User: The target is coiled-coil domain-containing protein 58 from Spizellomyces, possibly just one domain: MMDPTVNPAVCEDFSLFKRVLKDLRTLDDNVVPRLNALTTRSVDLNKSCRAFYEQLDESYRHRERLISKCKHLTDERIATKRKQLEEQPNDIDLKLSIQADEAKARAINAEFTVEEILRERTSEVFKARCWGTLVSEDFWKVLR

The starting binder is a nanobody: EVQLVESGGGLVQAGGSLRLSCVASGITKSRISMAWYRQPPGNERDWVATIIGNIPLYADSVKGRFTVSRDNAKNTLYLQMNSLEPEDTATYYCWDDSSDIWGQGTLVTVSS

Predicted starting complex, target first:
């Protein structure tokens, strides 16, 4: 059976990877208006805050998995090409291909820093609006 | 707990269309990433299409012919298959990334 964790083409096309990640980050981008709406309703605030926390948890775990998977696949491709280069050390095209993959790996890894920045902002808004919902500080940490 | 049930497979002539459905039941958590795979007779399972958030992704062999979509209210993932070719003959599987659960598959046979 084919390995179901083999990612689709999203990791091979960096612009597509960034578009997918941007779409998933909409939850954090809209955090202020969404949480402000919760605090102005007469509905059970604690229940609504808990539901939003669960949405964040699923989104954060999926984003971490996506970034980590694409970084891993790129690192594996680099390692494979470096072994090939050992057998053909004067292959200029292979060297340039490795350099391009290394730049891509650094760009993918930088997305973990973006995750950290977004979660810092979201945690501040969440704590202010959902003060009755206690969330551990570890929840806001990015798992690399 | 999470169960995926595919339907909509069958026999169709080349050039025809089919719409596959995958109904998810069980855990109420959000299903952020779901996909379609297919296994041609005697071959390995191949990726067909994925939907992540609102972004659809397609294998090159199906781009422009297949459309993946979902209805979150019904917990249903769809695959609209147009301009079917005999090479599309396979058992089609639905997959949920979050739970790593597969459906049982639905057979699509495209005759010339």
């Amino acid at each position: 059976m084919m390995d179901p964790t083999v990612n689709p083409a999203v990791c091979e096309d960096f612009s597509l990877f960034k578009r997918v990640l941007k779409d998933l980050r909409t939850l954090d981008d809209n955090v202020v208006p969404r949480l402000n709406a919760l605090t102005t309703r007469s509905v059970d605030l604690n229940k609504s805050c808990r539901a939003f926390y669960e949405q964040l948890d699923e989104s954060y775990r999926h984003r971490e998995r996506l970034i980590s998977k694409c970084k891993h696949l790129t690192d594996e491709r680099i390692a494979t090409k470096r072994k090939q280069l050992e057998e053909q050390p004067n292959d200029i095209d292979l060297k340039l291909s490795i350099q391009a993959d290394e730049a891509k790996a650094r760009a993918i890894n930088a997305e973990f820093t973006v995750e950290e920045i977004l979660r810092e902002r979201t945690s501040e808004v969440f704590k202010a609006r959902c003060w009755g919902t206690l969330v551990s500080e570890d929840f806001w940490k990015v798992l690399r | 707990e999470v169960q995926l049930v595919e339907s909509g497979g069958g026999l169709v002539q080349a050039g025809g269309s089919l719409r596959l459905s995958c109904v998810a039941s069980g855990i109420t958590k959000s299903r952020i990433s779901m996909a379609w795979y297919r296994q041609p007779p005697g071959n390995e399972r191949d990726w067909v299409a994925t939907i992540i958030g609102n972004i659809p992704l397609y294998a090159d062999s199906v781009k422009g012919r297949f459309t993946v979509s979902r209805d979150n209210a019904k917990n249903t993932l769809y695959l609209q298959m147009n301009s079917l070719e005999p090479e599309d003959t396979a058992t089609y599987y639905c997959w949920d990334d979050s739970s790593d659960i597969w459906g049982q598959g639905t057979l699509v046979t495209v005759s010339s």

What is the site like?

Reply: It is mostly helical, with hydrophobic target residues V10, L16, V20 and L24, polar or charged ones including D23, E58, H62 and R65, and an N-terminal loop around P4. Numbering is sequential along each chain, not an antibody scheme. Every structure and binding outcome here is predicted from a modeled interface rather than measured.

User: The first candidate makes two binder swaps, I32F and I55L. What happens?

Reply: I32 in CDR1 rests against target E58, S59 and H62, and I55 in CDR2 against target V20. The pair is expected to reduce affinity. No reliable pose emerges; side-chain shape may matter, but neither swap is isolated. The start remains the incumbent, the best design so far.

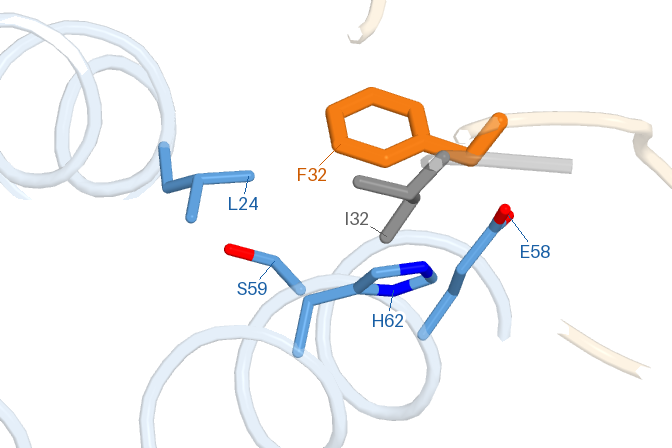
I32F, old side chain gray and new orange, with target L24, E58, S59 and H62 in blue. Here and below, any dashes link polar atoms that lie close in one sampled model; the text follows the consensus of the predictions, so the two can differ.

User: What about G53S?

Reply: G53 in CDR2 grazes target D23 and L24. Affinity is expected to stay about the same, so glycine remains. Serine contacts both and hydrogen-bonds to D23, but binder N54 loses a bond to that aspartate, suggesting an even trade.

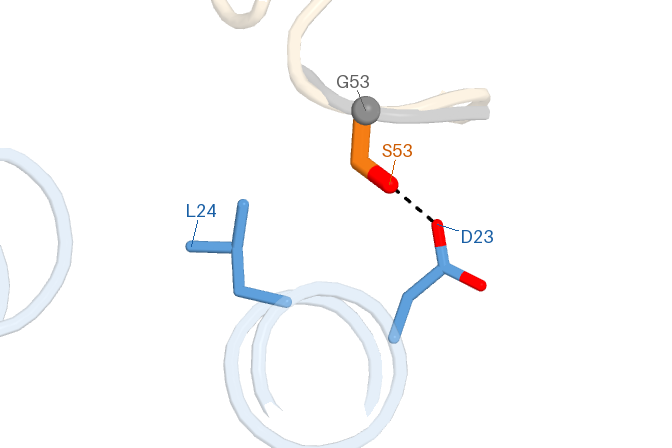
G53S beside target D23 and L24.

User: And W95F with D97N?

Reply: In CDR3, W95 lies against target P4 and D97 forms a salt bridge with target R65. This candidate is expected to reduce affinity. Its placement is uncertain; the smaller ring or the lost charge could be responsible.

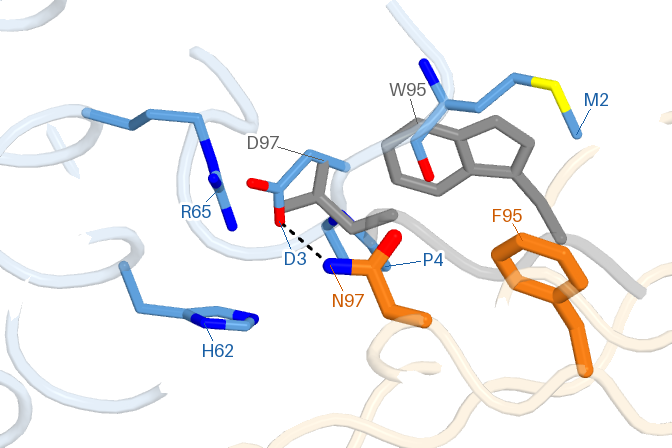
W95F and D97N with target P4, H62 and R65.

User: D97H on its own?

Reply: Replacing the partner of target R65 with histidine is expected to reduce affinity. There is no dependable pose, but a mostly neutral ring plausibly suits arginine less than an acid does.

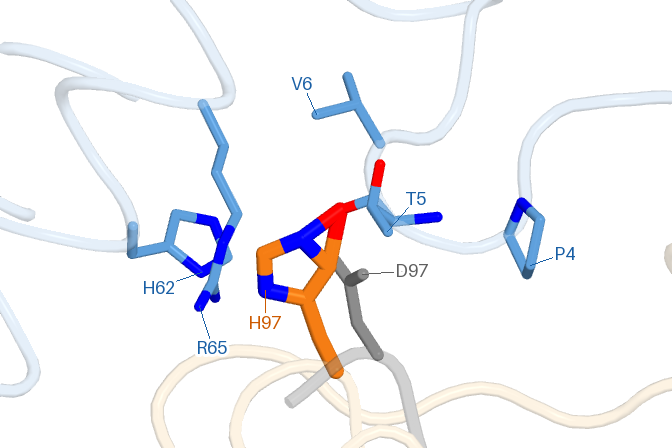
D97H near target T5, H62 and R65.

User: How does N54Q fare?

Reply: N54 in CDR2 makes two hydrogen bonds to target D23, one involving backbone. Glutamine is expected to reduce affinity. The complex is unresolved, though the extra length may misalign those bonds.

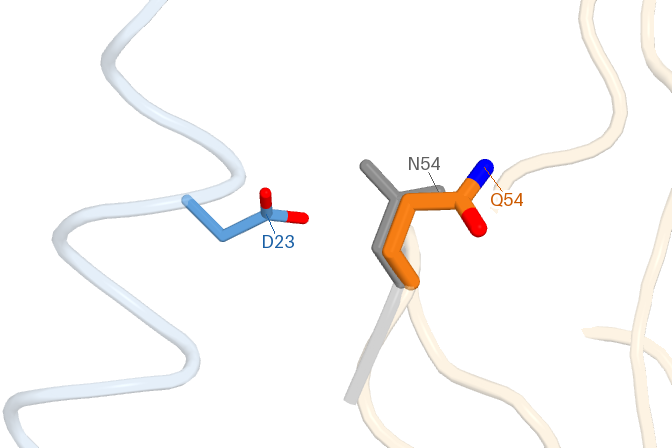
N54Q beside target D23.

User: K29S, S30A and G53W together?

Reply: K29 and S30 in CDR1 skim target E58, as G53 does target D23 and L24. The trio is expected to reduce affinity and gives no trustworthy pose. Tryptophan might crowd the helix, but its effect cannot be separated.

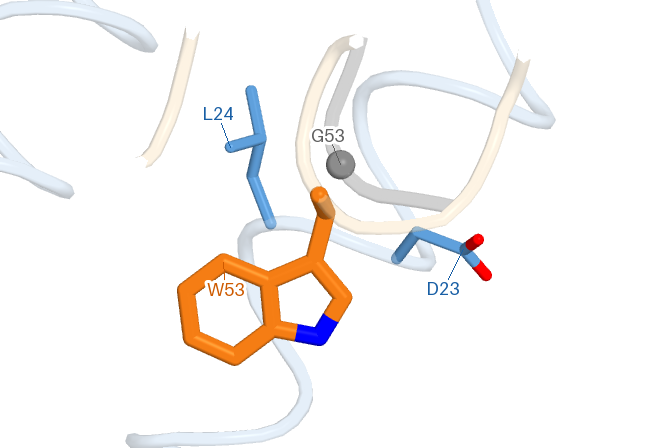
G53W with target D23 and L24.

User: What of I32T, T50V and G53S?

Reply: I32 meets target E58, S59 and H62, T50 in CDR2 has no lasting contact, and G53 brushes target D23 and L24. Reduced affinity is expected, with no clear placement. Since G53S alone is neutral, suspicion falls on the other swaps or the combination.

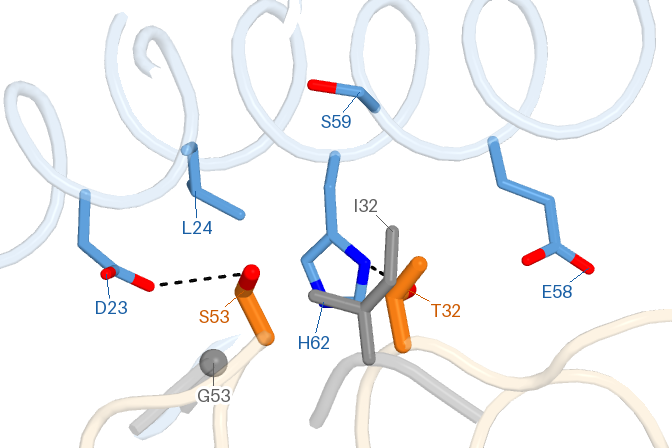
I32T and G53S with target D23, L24, E58, S59 and H62.

User: And N54S?

Reply: This replaces the asparagine bonded to target D23 and is expected to enhance affinity, making a new incumbent. Serine keeps both hydrogen bonds. Given the glutamine result, a shorter polar side chain seems to fit this aspartate more easily.

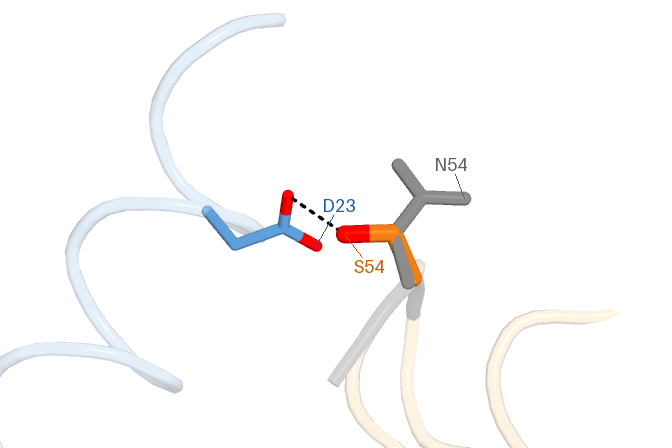
N54S beside target D23.

User: What do I52T and G53L do?

Reply: I52 in CDR2 covers target V20 and L24 in the starting complex, while G53 lightly touches target D23 and L24. The pair is expected to reduce affinity sharply. Without a credible pose, lost hydrophobic contact and crowding at 53 are only guesses.

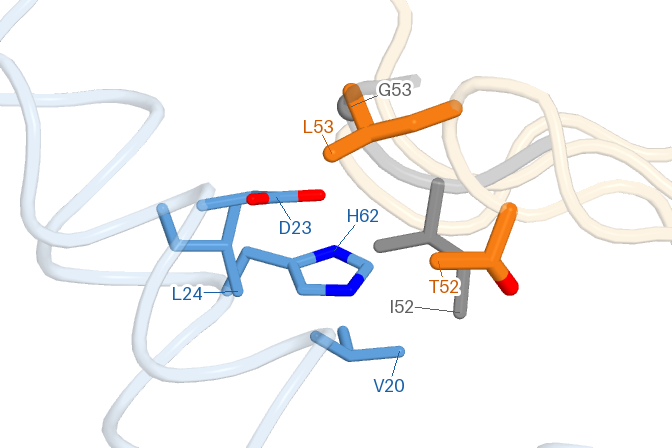
I52T and G53L with target V20, D23, L24 and H62.

User: How about S30P?

Reply: In the incumbent, S30 has a backbone hydrogen bond to target E58. Proline is expected to enhance affinity and is kept. It settles against target Q55, while binder K29 gains a salt bridge with target D57. The rigid ring may hold CDR1 in a favorable shape.

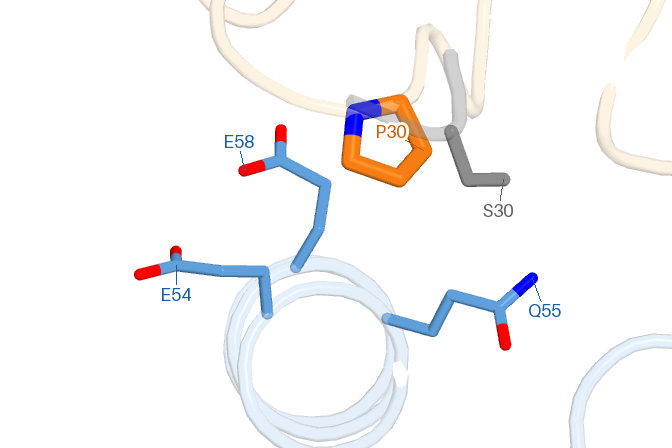
S30P with target E54, Q55 and E58.

User: And D97P?

Reply: D97 now touches target T5, hydrogen-bonds to target H62 and pairs with target R65. The swap is expected to reduce affinity. Proline leans on target P4 and binder S33 bonds to target H62, apparently too little to replace the salt bridge.

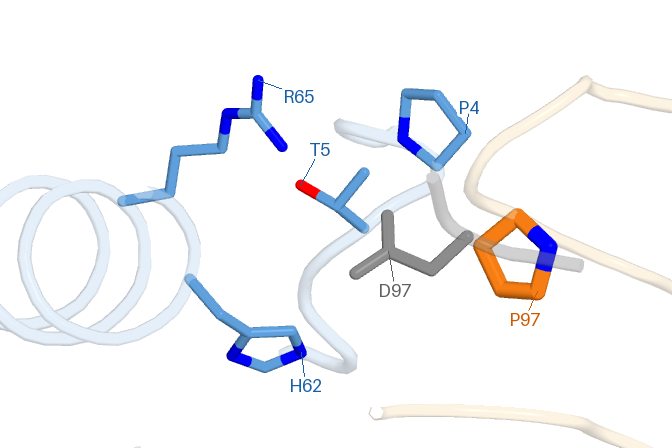
D97P with target P4, T5, H62 and R65.

User: What follows from I55A, D97G and S98R?

Reply: I55 contacts target V20 and D23, D97 engages target T5, H62 and R65, and S98 in CDR3 hydrogen-bonds to target E58. A large reduction in affinity is expected. No firm pose results, perhaps because several contacts are disturbed at once.

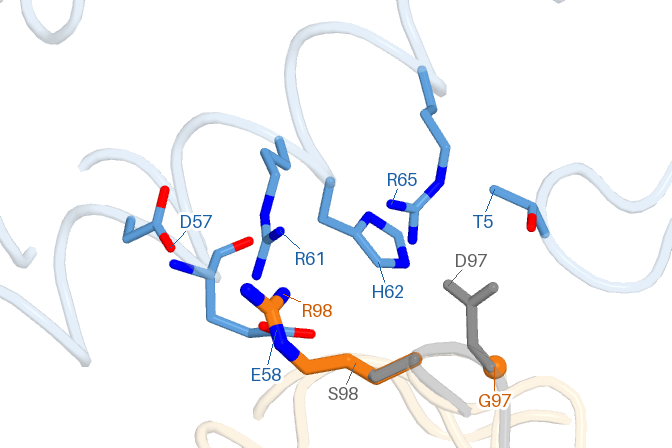
D97G and S98R with target E58, R61, H62 and R65.

User: L57V with D97E?

Reply: L57 in CDR2 sits on target V10 and L16, and D97 meets target T5, H62 and R65. Together they are expected to enhance affinity, and both carry forward. Valine keeps both contacts, and glutamate keeps the hydrogen bond and salt bridge. Binder K29 switches its salt bridge from target D57 to E58. Preserving the charge at 97 probably matters, though neither swap earns the credit alone.

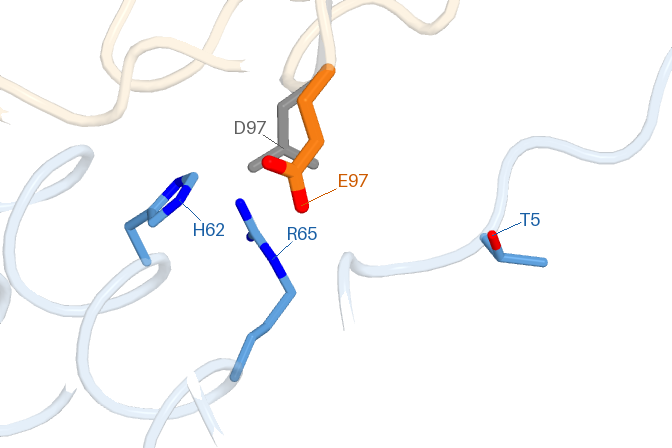
D97E with target T5, H62 and R65.

User: What about T50F, S98N and S99N?

Reply: T50 just reaches target N7, S98 bonds to target E58, and neighboring S99 has no steady partner. This candidate is expected to enhance affinity and becomes the incumbent. F50 lies against target N7, N98 both bonds to and presses on target E58, and N99 stays free. The added packing may outweigh two losses: binder V57's contact with target V10 and binder E97's bond to target H62.

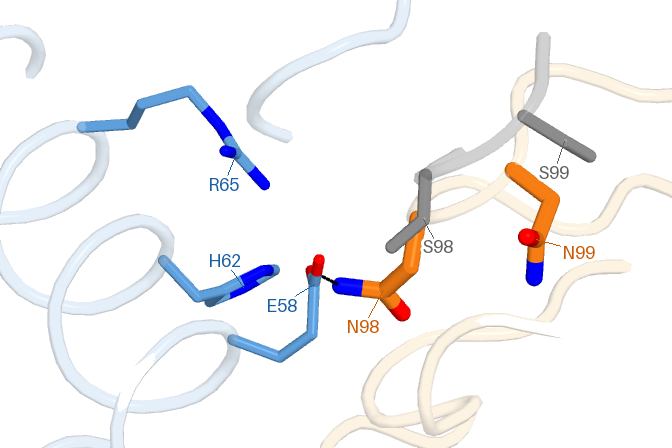
S98N and S99N with target E58, H62 and R65.

User: How does I52L do?

Reply: I52 now spans target V20 and H62. Leucine is expected to reduce affinity greatly. It holds only V20, although binder W47 picks up target M2 and binder V57 regains target V10. Isoleucine's branching probably matters here, beyond its hydrophobicity.

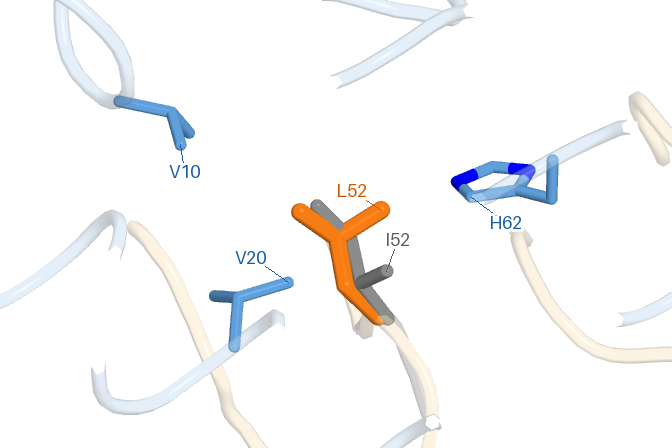
I52L with target V10, V20 and H62.

User: And V57Q?

Reply: V57 rests on target L16. Affinity is expected to fall steeply. Glutamine hydrogen-bonds to target N7 and touches target V10 and L16, so the contacts alone do not explain it. Burying a polar amide against hydrophobic residues may be costly.

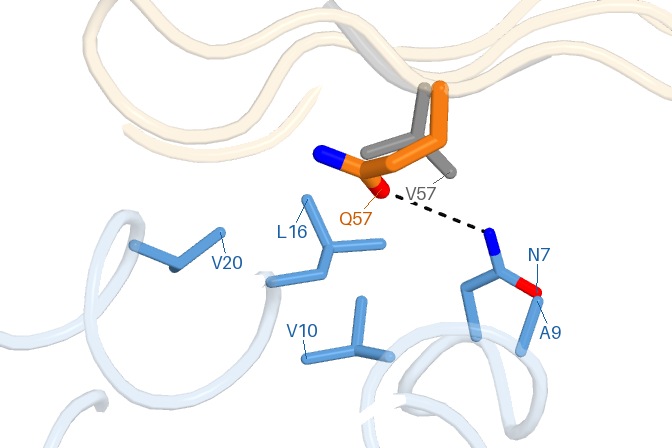
V57Q with target N7, V10 and L16.

User: S33N, I52V and I55A?

Reply: S33 in CDR1 grazes target H62, I52 contacts target V20 and H62, and I55 covers target V20 and D23. These swaps are expected to reduce affinity substantially. The pose is uncertain, but trimming both isoleucines could uncover target V20.

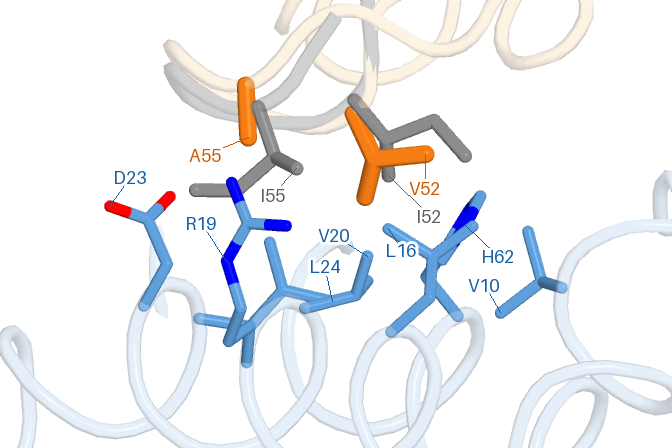
I52V and I55A with target V20, D23 and H62.

User: What does F50G do?

Reply: F50 lies against target N7, and removing its ring is expected to reduce affinity strongly. Glycine makes no stable contact, though binder V57 recovers target V10. The ring likely fills space at the interface, and glycine may also loosen the backbone.

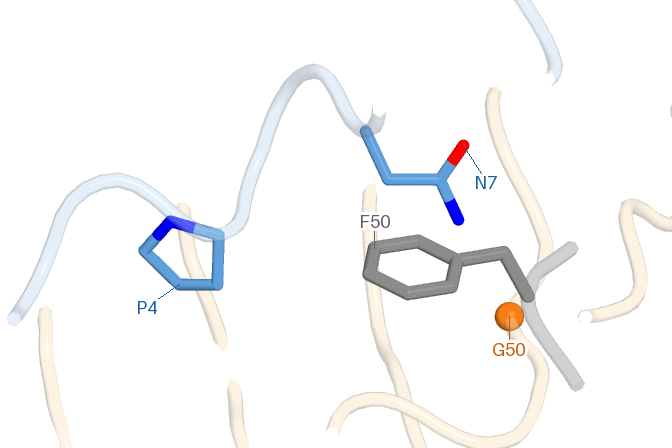
F50G with target P4 and N7.

User: Which design is best overall?

Reply: It carries S30P, T50F, N54S, L57V, D97E, S98N and S99N: EVQLVESGGGLVQAGGSLRLSCVASGITKPRISMAWYRQPPGNERDWVAFIIGSIPVYADSVKGRFTVSRDNAKNTLYLQMNSLEPEDTATYYCWDENNDIWGQGTLVTVSS

Its interface is confidently modeled, and the swaps together are expected to enhance affinity greatly over the start.

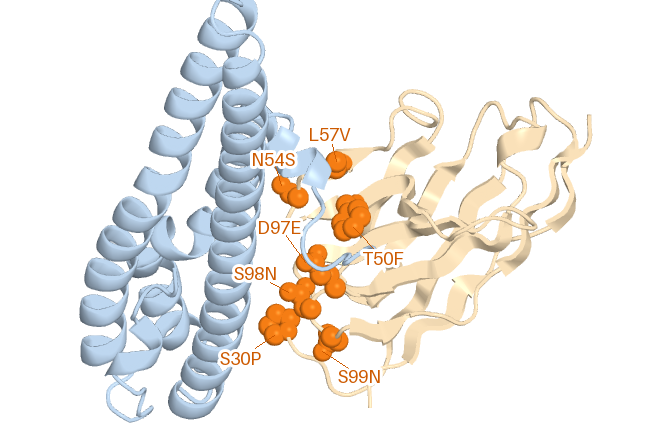
The final complex, target pale blue and binder pale orange, with changed side chains as orange spheres.

User: What does this target want from a binder?

Reply: The predictions favor a closely fitted hydrophobic center, with binder I52 and I55 over target V20, V57 on target L16, and I32 against target E58, S59 and H62. Binder aromatics meet the N-terminal region: W95 on target P4, and F50 and framework W47 on target N7.

Around that center, they favor a short polar residue at binder 54 for target D23, an acid at 97 for target R65, and proline at 30 against target E54, Q55 and E58. Binder K29 and N98 also contact target E58, though neither is tested alone.

They disfavor losing the charge at binder 97, glutamine at 54 or 57, glycine at 50, and even leucine at 52. Bulky residues at 53 and replacements at 32 or 55 also look unfavorable, but that evidence comes only from combined swaps.